Replacements in a minibinder against a bacterial LigA domain protein

Target, a bacterial extradiol ring-cleavage dioxygenase LigAB LigA subunit domain-containing protein: MPREIPAQEQSRKWFRSHLLGREVELQDLYELPQGELDLLMAETAEIRSDPENRARSHGRWCTAGYVLELARIIDTRRDN

Starting minibinder, 89 residues: GLTAEQKIDLLAEILREEYKGMSREQQLAVLTEGENIYHRQMAEYSVAKRDAKLAGDKKRAREIERAMKRLREAMSRLSDAYYDSLEND

Here is the predicted structure of the unmutated complex.
């Protein structure tokens, strides 16, 4: 079976958000309006909630995991 | 308590030593647990590195970057152990 790309190589630069309708660079998370940050957290959490998404795209699964954790930290800092 | 790097290396060792007694699903669950640990710690490091840079603390930023490198290397070892367990099963 072809080897999947390792997690550390896939979760680096940007995430294509279907809810926001654009690619979101990870550095931009710090400055996202709260409404957009909320949508991104919901979208990435939904991806991570279904193991079938890992099988569909390991790269998207890994990036979603990283984005979710980073967004949660940023959200917590905003004292929401 | 174990660091995230140590936890991920422990998961890799579990795969290397015990994969023959695991289902494919169990092997994947070990990898997935390591991925969750990795993403959480990398996110914490990313925020900490940004904080250090904004504070002008270059020594701290370099220390964090080295820690991130070690964590990436540990995750690579876990990934390798997972794929090796598939090939040898």
């Amino acid at each position: 079976m072809p080897r999947e790309i390792p997690a550390q190589e896939q979760s680096r630069k940007w995430f294509r958000s279907h809810l926001l309708g654009r690619e979101v660079e990870l550095q931009d998370l710090y400055e996202l309006p709260q409404g957009e940050l909320d949508l991104l957290m919901a979208e990435t959490a939904e991806i991570r909630s279904d193991p079938e998404n890992r099988a569909r795209s390991h790269g998207r699964w890994c990036t979603a995991g990283y984005v979710l954790e980073l967004a949660r930290i940023i959200d917590t800092r905003r004292d929401n | 308590g174990l660091t995230a790097e140590q936890k991920i290396d422990l998961l890799a060792e579990i795969l290397r030593e015990e994969y023959k007694g695991m289902s494919r699903e169990q092997q994947l669950a070990v990898l997935t647990e390591g991925e969750n640990i990795y993403h959480r710690q990398m996110a914490e490091y990313s925020v900490a590195k940004r904080d250090a840079k904004l504070a002008g603390d270059k020594k701290r930023a370099r220390e964090i970057e080295r820690a991130m490198k070690r964590l990436r290397e540990a995750m690579s070892r876990l990934s390798d152990a997972y794929y090796d367990s598939l090939e040898n099963d």

The site combined a helical face of the target with its N-terminal segment. The binder's second helix lay across a largely hydrophobic patch of target residues Tyr30, Cys62, Gly65, Tyr66, Leu70 and Ile73, bordered by the target's charged Arg48, Arg54, Glu69 and Arg77. Its third helix reached target Arg3, Glu4 and Gln8.

All structures and binding outcomes here were computed, not measured. Each trial was built on and compared with the best design so far, called the reference. Residues belong to the binder unless marked as the target's.

Trial 1. Gly1→Pro seemed to diminish predicted affinity. Neither residue made steady contact with the target from this N-terminal loop, although Arg72 lost its packing against target Gln8. The contacts did not explain how the effect arose, and Gly1 stayed.

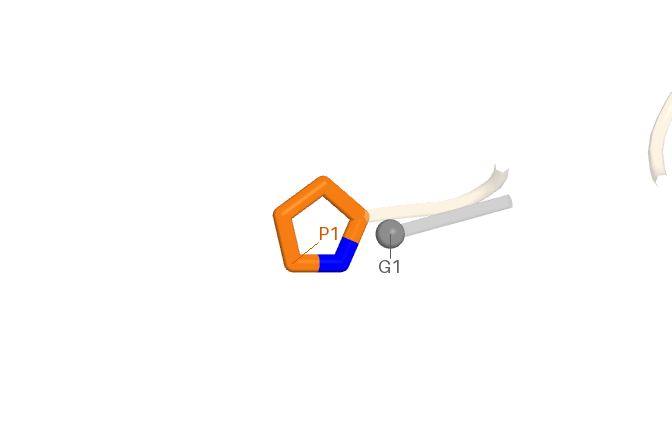
Gly1→Pro, with no target residue near enough to draw; close-ups show the old side chain in gray, the new one in orange and target residues in blue. Here and below, any dashes link polar atoms that lie close in one sampled model; the discussion ignores those that don't recur across predictions.

Trial 2. Ser46→Asn/Arg50→His amounted to an upgrade to predicted binding. In the second helix, Ser46 had hydrogen-bonded to target Tyr66. The longer Asn46 kept that bond, packed against target Leu70 and bonded to target Tyr30 through both side chain and backbone. His50 rested on target Tyr30 as arginine had, and the Val47 backbone gained a bond to the same tyrosine. The richer network plausibly helped, but neither replacement was tested alone. Both entered the reference.

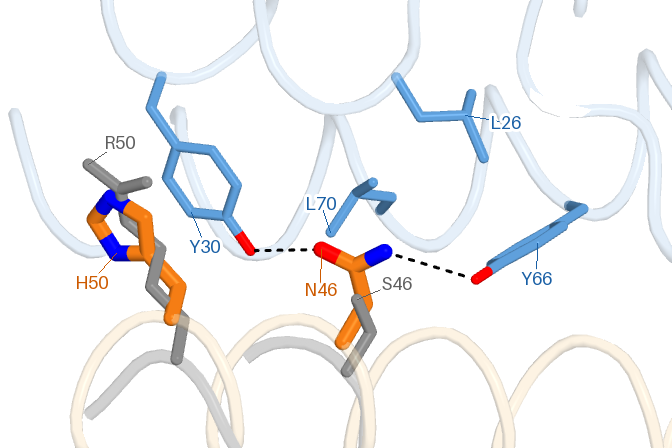
Ser46→Asn/Arg50→His with target Leu26, Tyr30, Tyr66 and Leu70.

Trial 3. As far as modelled binding went, Gln27→Arg was beneficial. Neither side chain at this second-helix position had a steady partner on the target. Elsewhere, Tyr38 and Met75 shifted their packing onto target Gln8, and Tyr83 gained a hydrogen bond to target Glu4. The effect was presumably indirect, by a route the contacts did not reveal. Arg27 was carried forward.

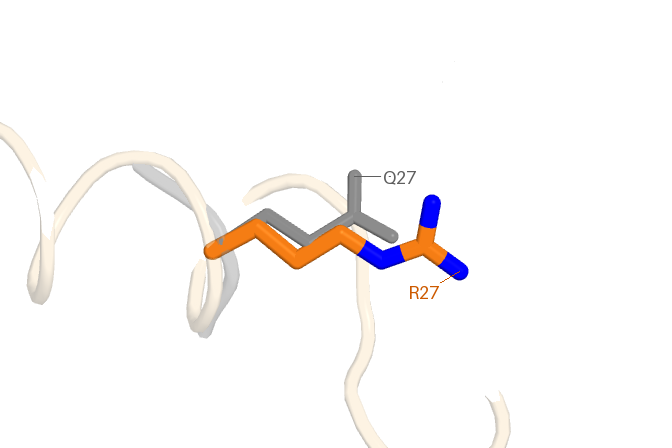
Gln27→Arg, with no target residue close enough to be shown.

Trial 4. The thing to know about Glu35→Lys/Met75→His was that it greatly weakened the predicted interaction. Glu35, in the second helix, had formed a salt bridge with target Arg54 and a hydrogen bond to target His58; lysine merely packed against target His58 and Cys62. In the third helix, His75 gave up methionine's contact with target Gln8 and only grazed target Glu4. Reversing a charge beside an arginine was a likely cost, though either replacement could have contributed. Neither was kept.

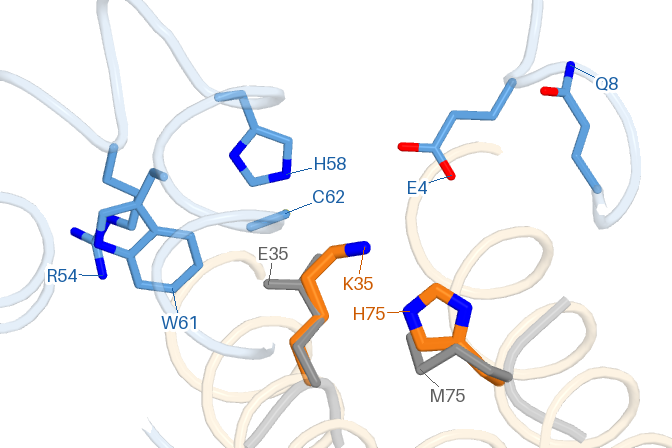
Glu35→Lys/Met75→His with target Glu4, Gln8, Arg54, His58, Trp61 and Cys62.

Trial 5. Variant Met42→Phe/Ala43→Gly behaved as a severely compromised binder in the prediction. Phe42 kept methionine's contact with target Tyr66 and also reached target Leu26. Ala43 had nestled among target Tyr66, Glu69 and Leu70, whereas glycine hardly met the surface. The Arg40 salt bridge to target Glu69 and the Asn46 bond to target Tyr66 also disappeared. Losing the methyl group may have loosened the middle of the helix, or the new ring may have displaced its neighbours. The reference stood.

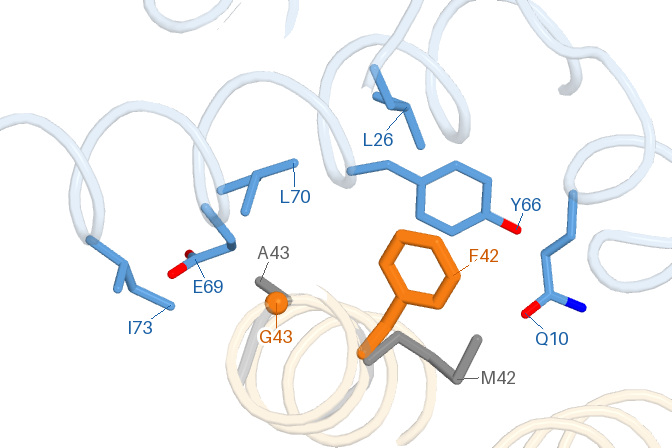
Met42→Phe/Ala43→Gly with target Gln10, Leu26, Tyr66, Glu69, Leu70 and Ile73.

Trial 6. Asn46→Gly/Arg72→Ala appeared to diminish computed affinity sharply. Gly46 retained the backbone bond to target Tyr30 but lost the side-chain bonds to target Tyr30 and Tyr66 and the packing against target Leu70. In the third helix, Ala72 settled against target Gln8, which arginine had only brushed, while Met75 lost that contact. Removing the asparagine side chain looked the likelier cause, although it was not isolated. Both replacements were dropped.

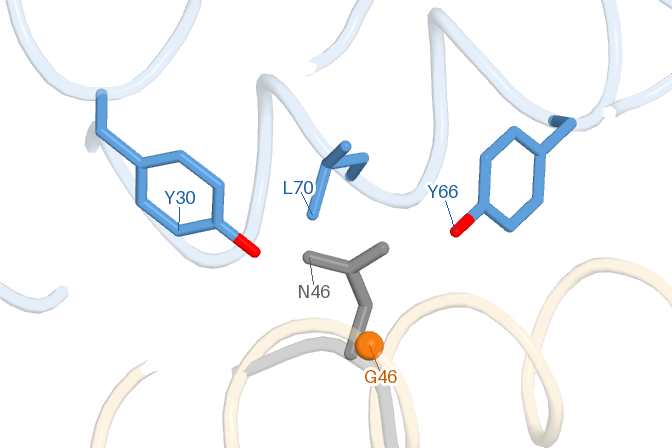
Asn46→Gly with target Tyr30, Tyr66 and Leu70.

Trial 7. Arg40→Gly was a downgrade to predicted binding. Arginine had both packed against target Glu69 and formed a salt bridge with it, and glycine scarcely reached it. Tyr38 and Met75 also came away from target Gln8. The lost charge pair probably mattered, perhaps along with glycine's tendency to destabilize a helix. Arg40 was retained.

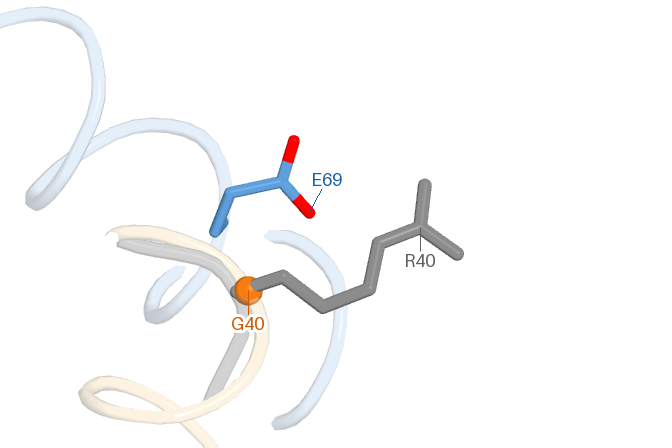
Arg40→Gly with target Glu69.

Trial 8. For modelled binding to the target, Ala43→Gly/Tyr83→Trp was strongly detrimental. Glycine again left only glancing contacts where alanine had fitted closely. Trp83, in the third helix, kept the packing against target Arg3 and Glu4 and added target Met1, but lost tyrosine's hydrogen bond to target Glu4. Bonds from Glu35 to target His58 and from His39 to the backbone of target Cys62 went too. Gly43 had now appeared in two large losses, which made it the main suspect. The pair was not kept.

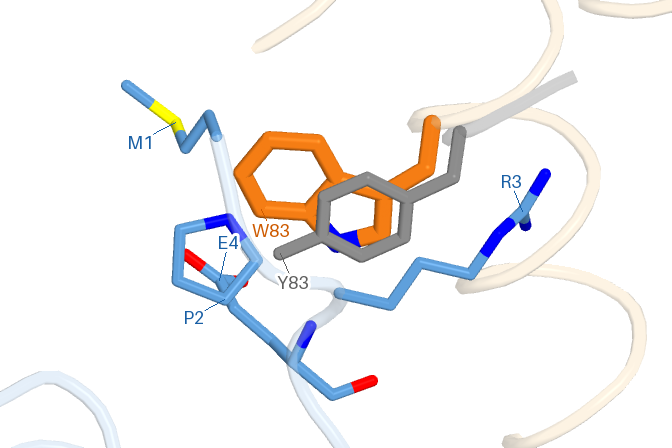
Tyr83→Trp with target Met1, Pro2, Arg3 and Glu4.

Trial 9. The main point about His50→Leu was that it weakened the computed interaction. Leucine still lay against target Tyr30, but the backbones of Asn46 and Val47 lost their hydrogen bonds to that tyrosine, and His39 lost its bond to the backbone of target Cys62. The cost may therefore have come from these combined shifts along the helix. His50 remained in the reference.

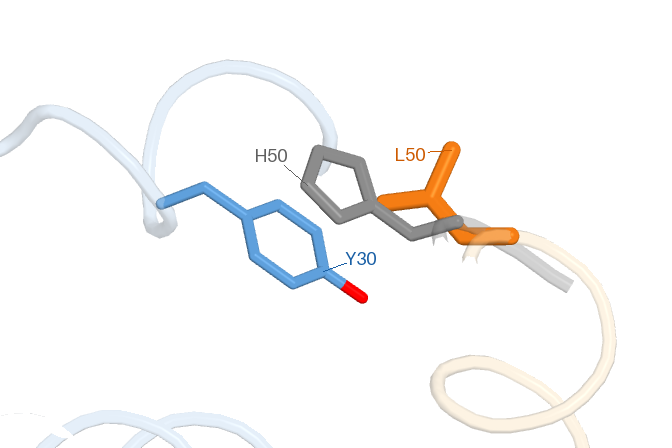
His50→Leu with target Tyr30.

Trial 10. Variant His39→Leu/Tyr83→Trp was predicted to behave as an improved binder. Leu39 gave up histidine's bond to the backbone of target Cys62 but still covered target Cys62, Gly65 and Tyr66, a mostly nonpolar surface that plausibly suited leucine. Trp83 again traded a hydrogen bond to target Glu4 for contact with target Met1, and Thr32 gained packing against target Arg54. The credit could not be divided, but tolerance of Trp83 here pointed further toward Gly43 in trial 8. Both replacements joined the reference.

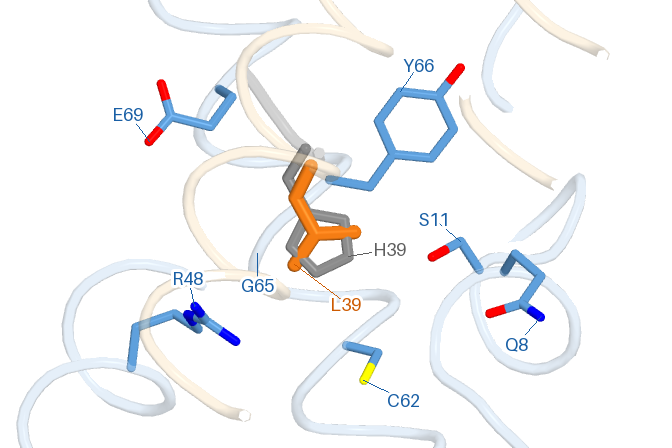
His39→Leu with target Gln8, Ser11, Arg48, Cys62, Gly65, Tyr66 and Glu69.

Trial 11. Ala43→Arg/Glu87→Arg seemed to reduce predicted affinity drastically. The variant could not be placed reliably on the target, so its contacts were unknown. In the reference, Ala43 fitted against target Tyr66, Glu69 and Leu70, and Glu87, in the third helix, formed a salt bridge with target Arg3. Crowding at position 43 and charge repulsion at position 87 were both reasonable explanations. Neither replacement was carried forward.

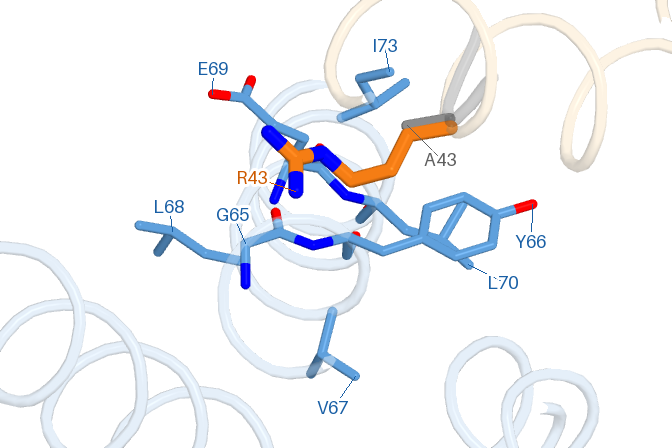
Ala43→Arg, laid onto the reference's pose, with target residues Gly65 through Leu70 and Ile73.

Trial 12. Glu35→Gln/Glu44→Arg counted as a major downgrade to modelled binding. Gln35 hydrogen-bonded to target Arg54 and His58 but, being neutral, could not keep the salt bridge. Position 44 only skimmed target Ile73 before and after. Leu39 also lost contact with target Cys62, and Met75 with target Gln8. Together with trial 4, this suggested that the charge of Glu35 mattered, although an effect of Arg44 could not be excluded. The reference was unchanged.

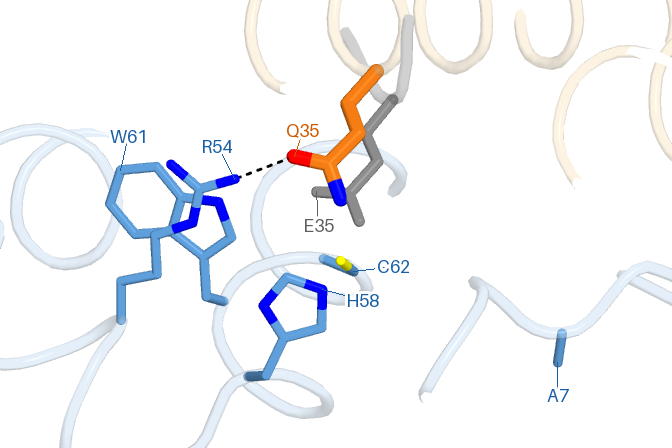
Glu35→Gln with target Ala7, Arg54, His58, Trp61 and Cys62.

Trial 13. Where predicted binding was concerned, Ala43→Lys/Met75→Asn was highly detrimental. No dependable arrangement of the complex emerged. As in trial 11, a long, charged side chain had replaced the alanine facing target Tyr66, Glu69 and Leu70, and probably lacked room. Removing the methionine that had leaned on target Gln8 may have added to the loss. Both replacements were discarded.

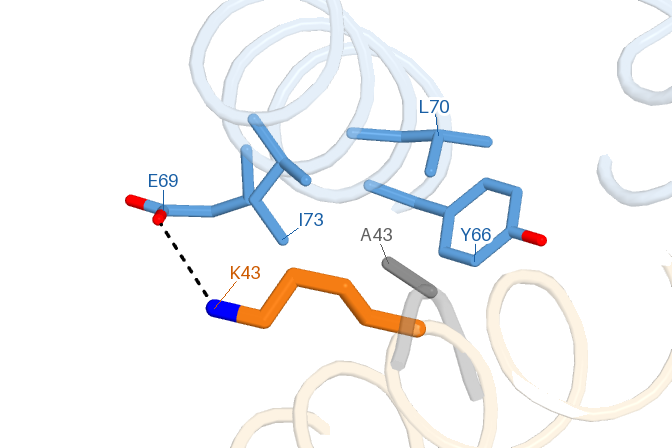
Ala43→Lys with target Tyr66, Glu69, Leu70 and Ile73.

Trial 14. The thing to note about Arg72→Glu was that it left the computed interaction about the same. Glutamate packed against target Gln8 as arginine had, while Thr32 lost contact with target Arg54. With an uncharged partner and no salt bridge at stake, position 72 apparently accepted either charge. The reference kept Arg72.

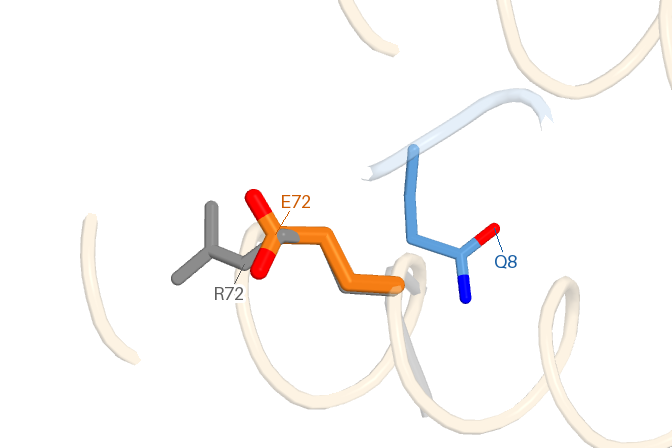
Arg72→Glu with target Gln8.

Trial 15. Variant His50→Leu, now made alongside Leu39 and Trp83, behaved in the prediction as roughly equivalent to the reference. As in trial 9, leucine kept the packing against target Tyr30 while the Asn46 and Val47 backbone bonds to it were lost, so those bonds alone seemed insufficient to explain the earlier decline. This time there was no His39 bond to lose, which may have made the difference. His50 stayed.

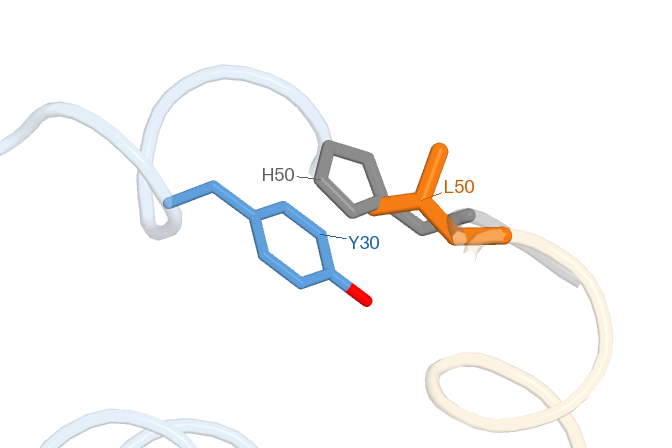
His50→Leu beside target Tyr30.

Trial 16. Leu28→Gln seemed to leave predicted affinity essentially intact. Both side chains made only marginal contact with target Arg54 from the second helix, and Thr32 again lost its packing there without evident cost. This edge position apparently had little need for a hydrophobic residue. The replacement was not adopted.

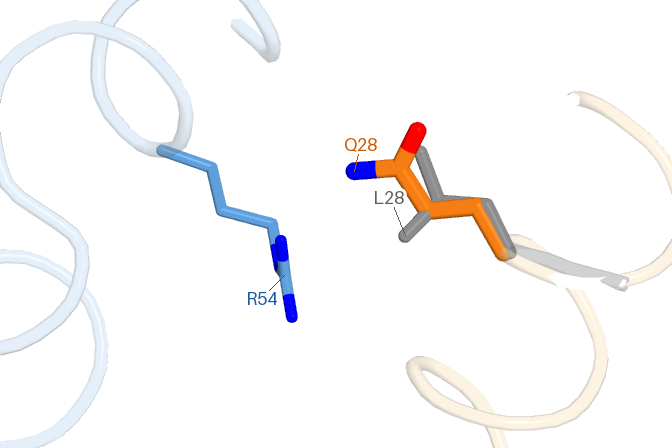
Leu28→Gln with target Arg54.

The best design overall was the reference established in trial 10, which carried Gln27→Arg/His39→Leu/Ser46→Asn/Arg50→His/Tyr83→Trp. It was predicted to bind far better than the starting design, and its interface was modelled with confidence.

Final sequence: GLTAEQKIDLLAEILREEYKGMSREQRLAVLTEGENIYLRQMAEYNVAKHDAKLAGDKKRAREIERAMKRLREAMSRLSDAYWDSLEND

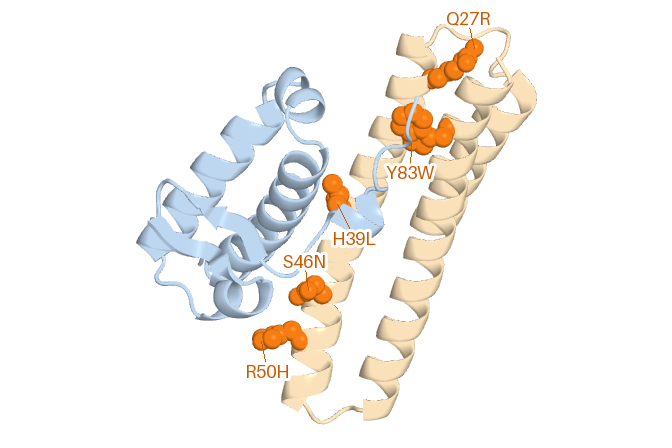
The whole final complex, with the target in pale blue, the binder in pale orange and the side chains that differ from the start as orange spheres.

The predictions favored a second helix fitted closely to the patch around target Tyr66. Alanine suited position 43: every variant with glycine, arginine or lysine there fared far worse, although each carried another replacement. Position 46 appeared to want a polar side chain such as asparagine, able to bridge target Tyr30 and Tyr66. Nonpolar Leu39 was favored in combination with the large aromatic Trp83, which lay against the target's N-terminus. At position 50, histidine matched or beat leucine, depending on the background.

Around that core, the predictions favored complementary charges, chiefly acidic Glu35 facing target Arg54 and basic Arg40 facing target Glu69. The final model also paired Asp51 with target Arg77, and Asp80, Asp84 and Glu87 with target Arg3, though none of these was tested alone. Arg27 helped without a steady contact, while positions 28 and 72 tolerated the changes tried. The features to avoid, as far as the predictions showed, were glycine along the binding face of the second helix, bulk at position 43, and neutralized or reversed charges at the salt bridges.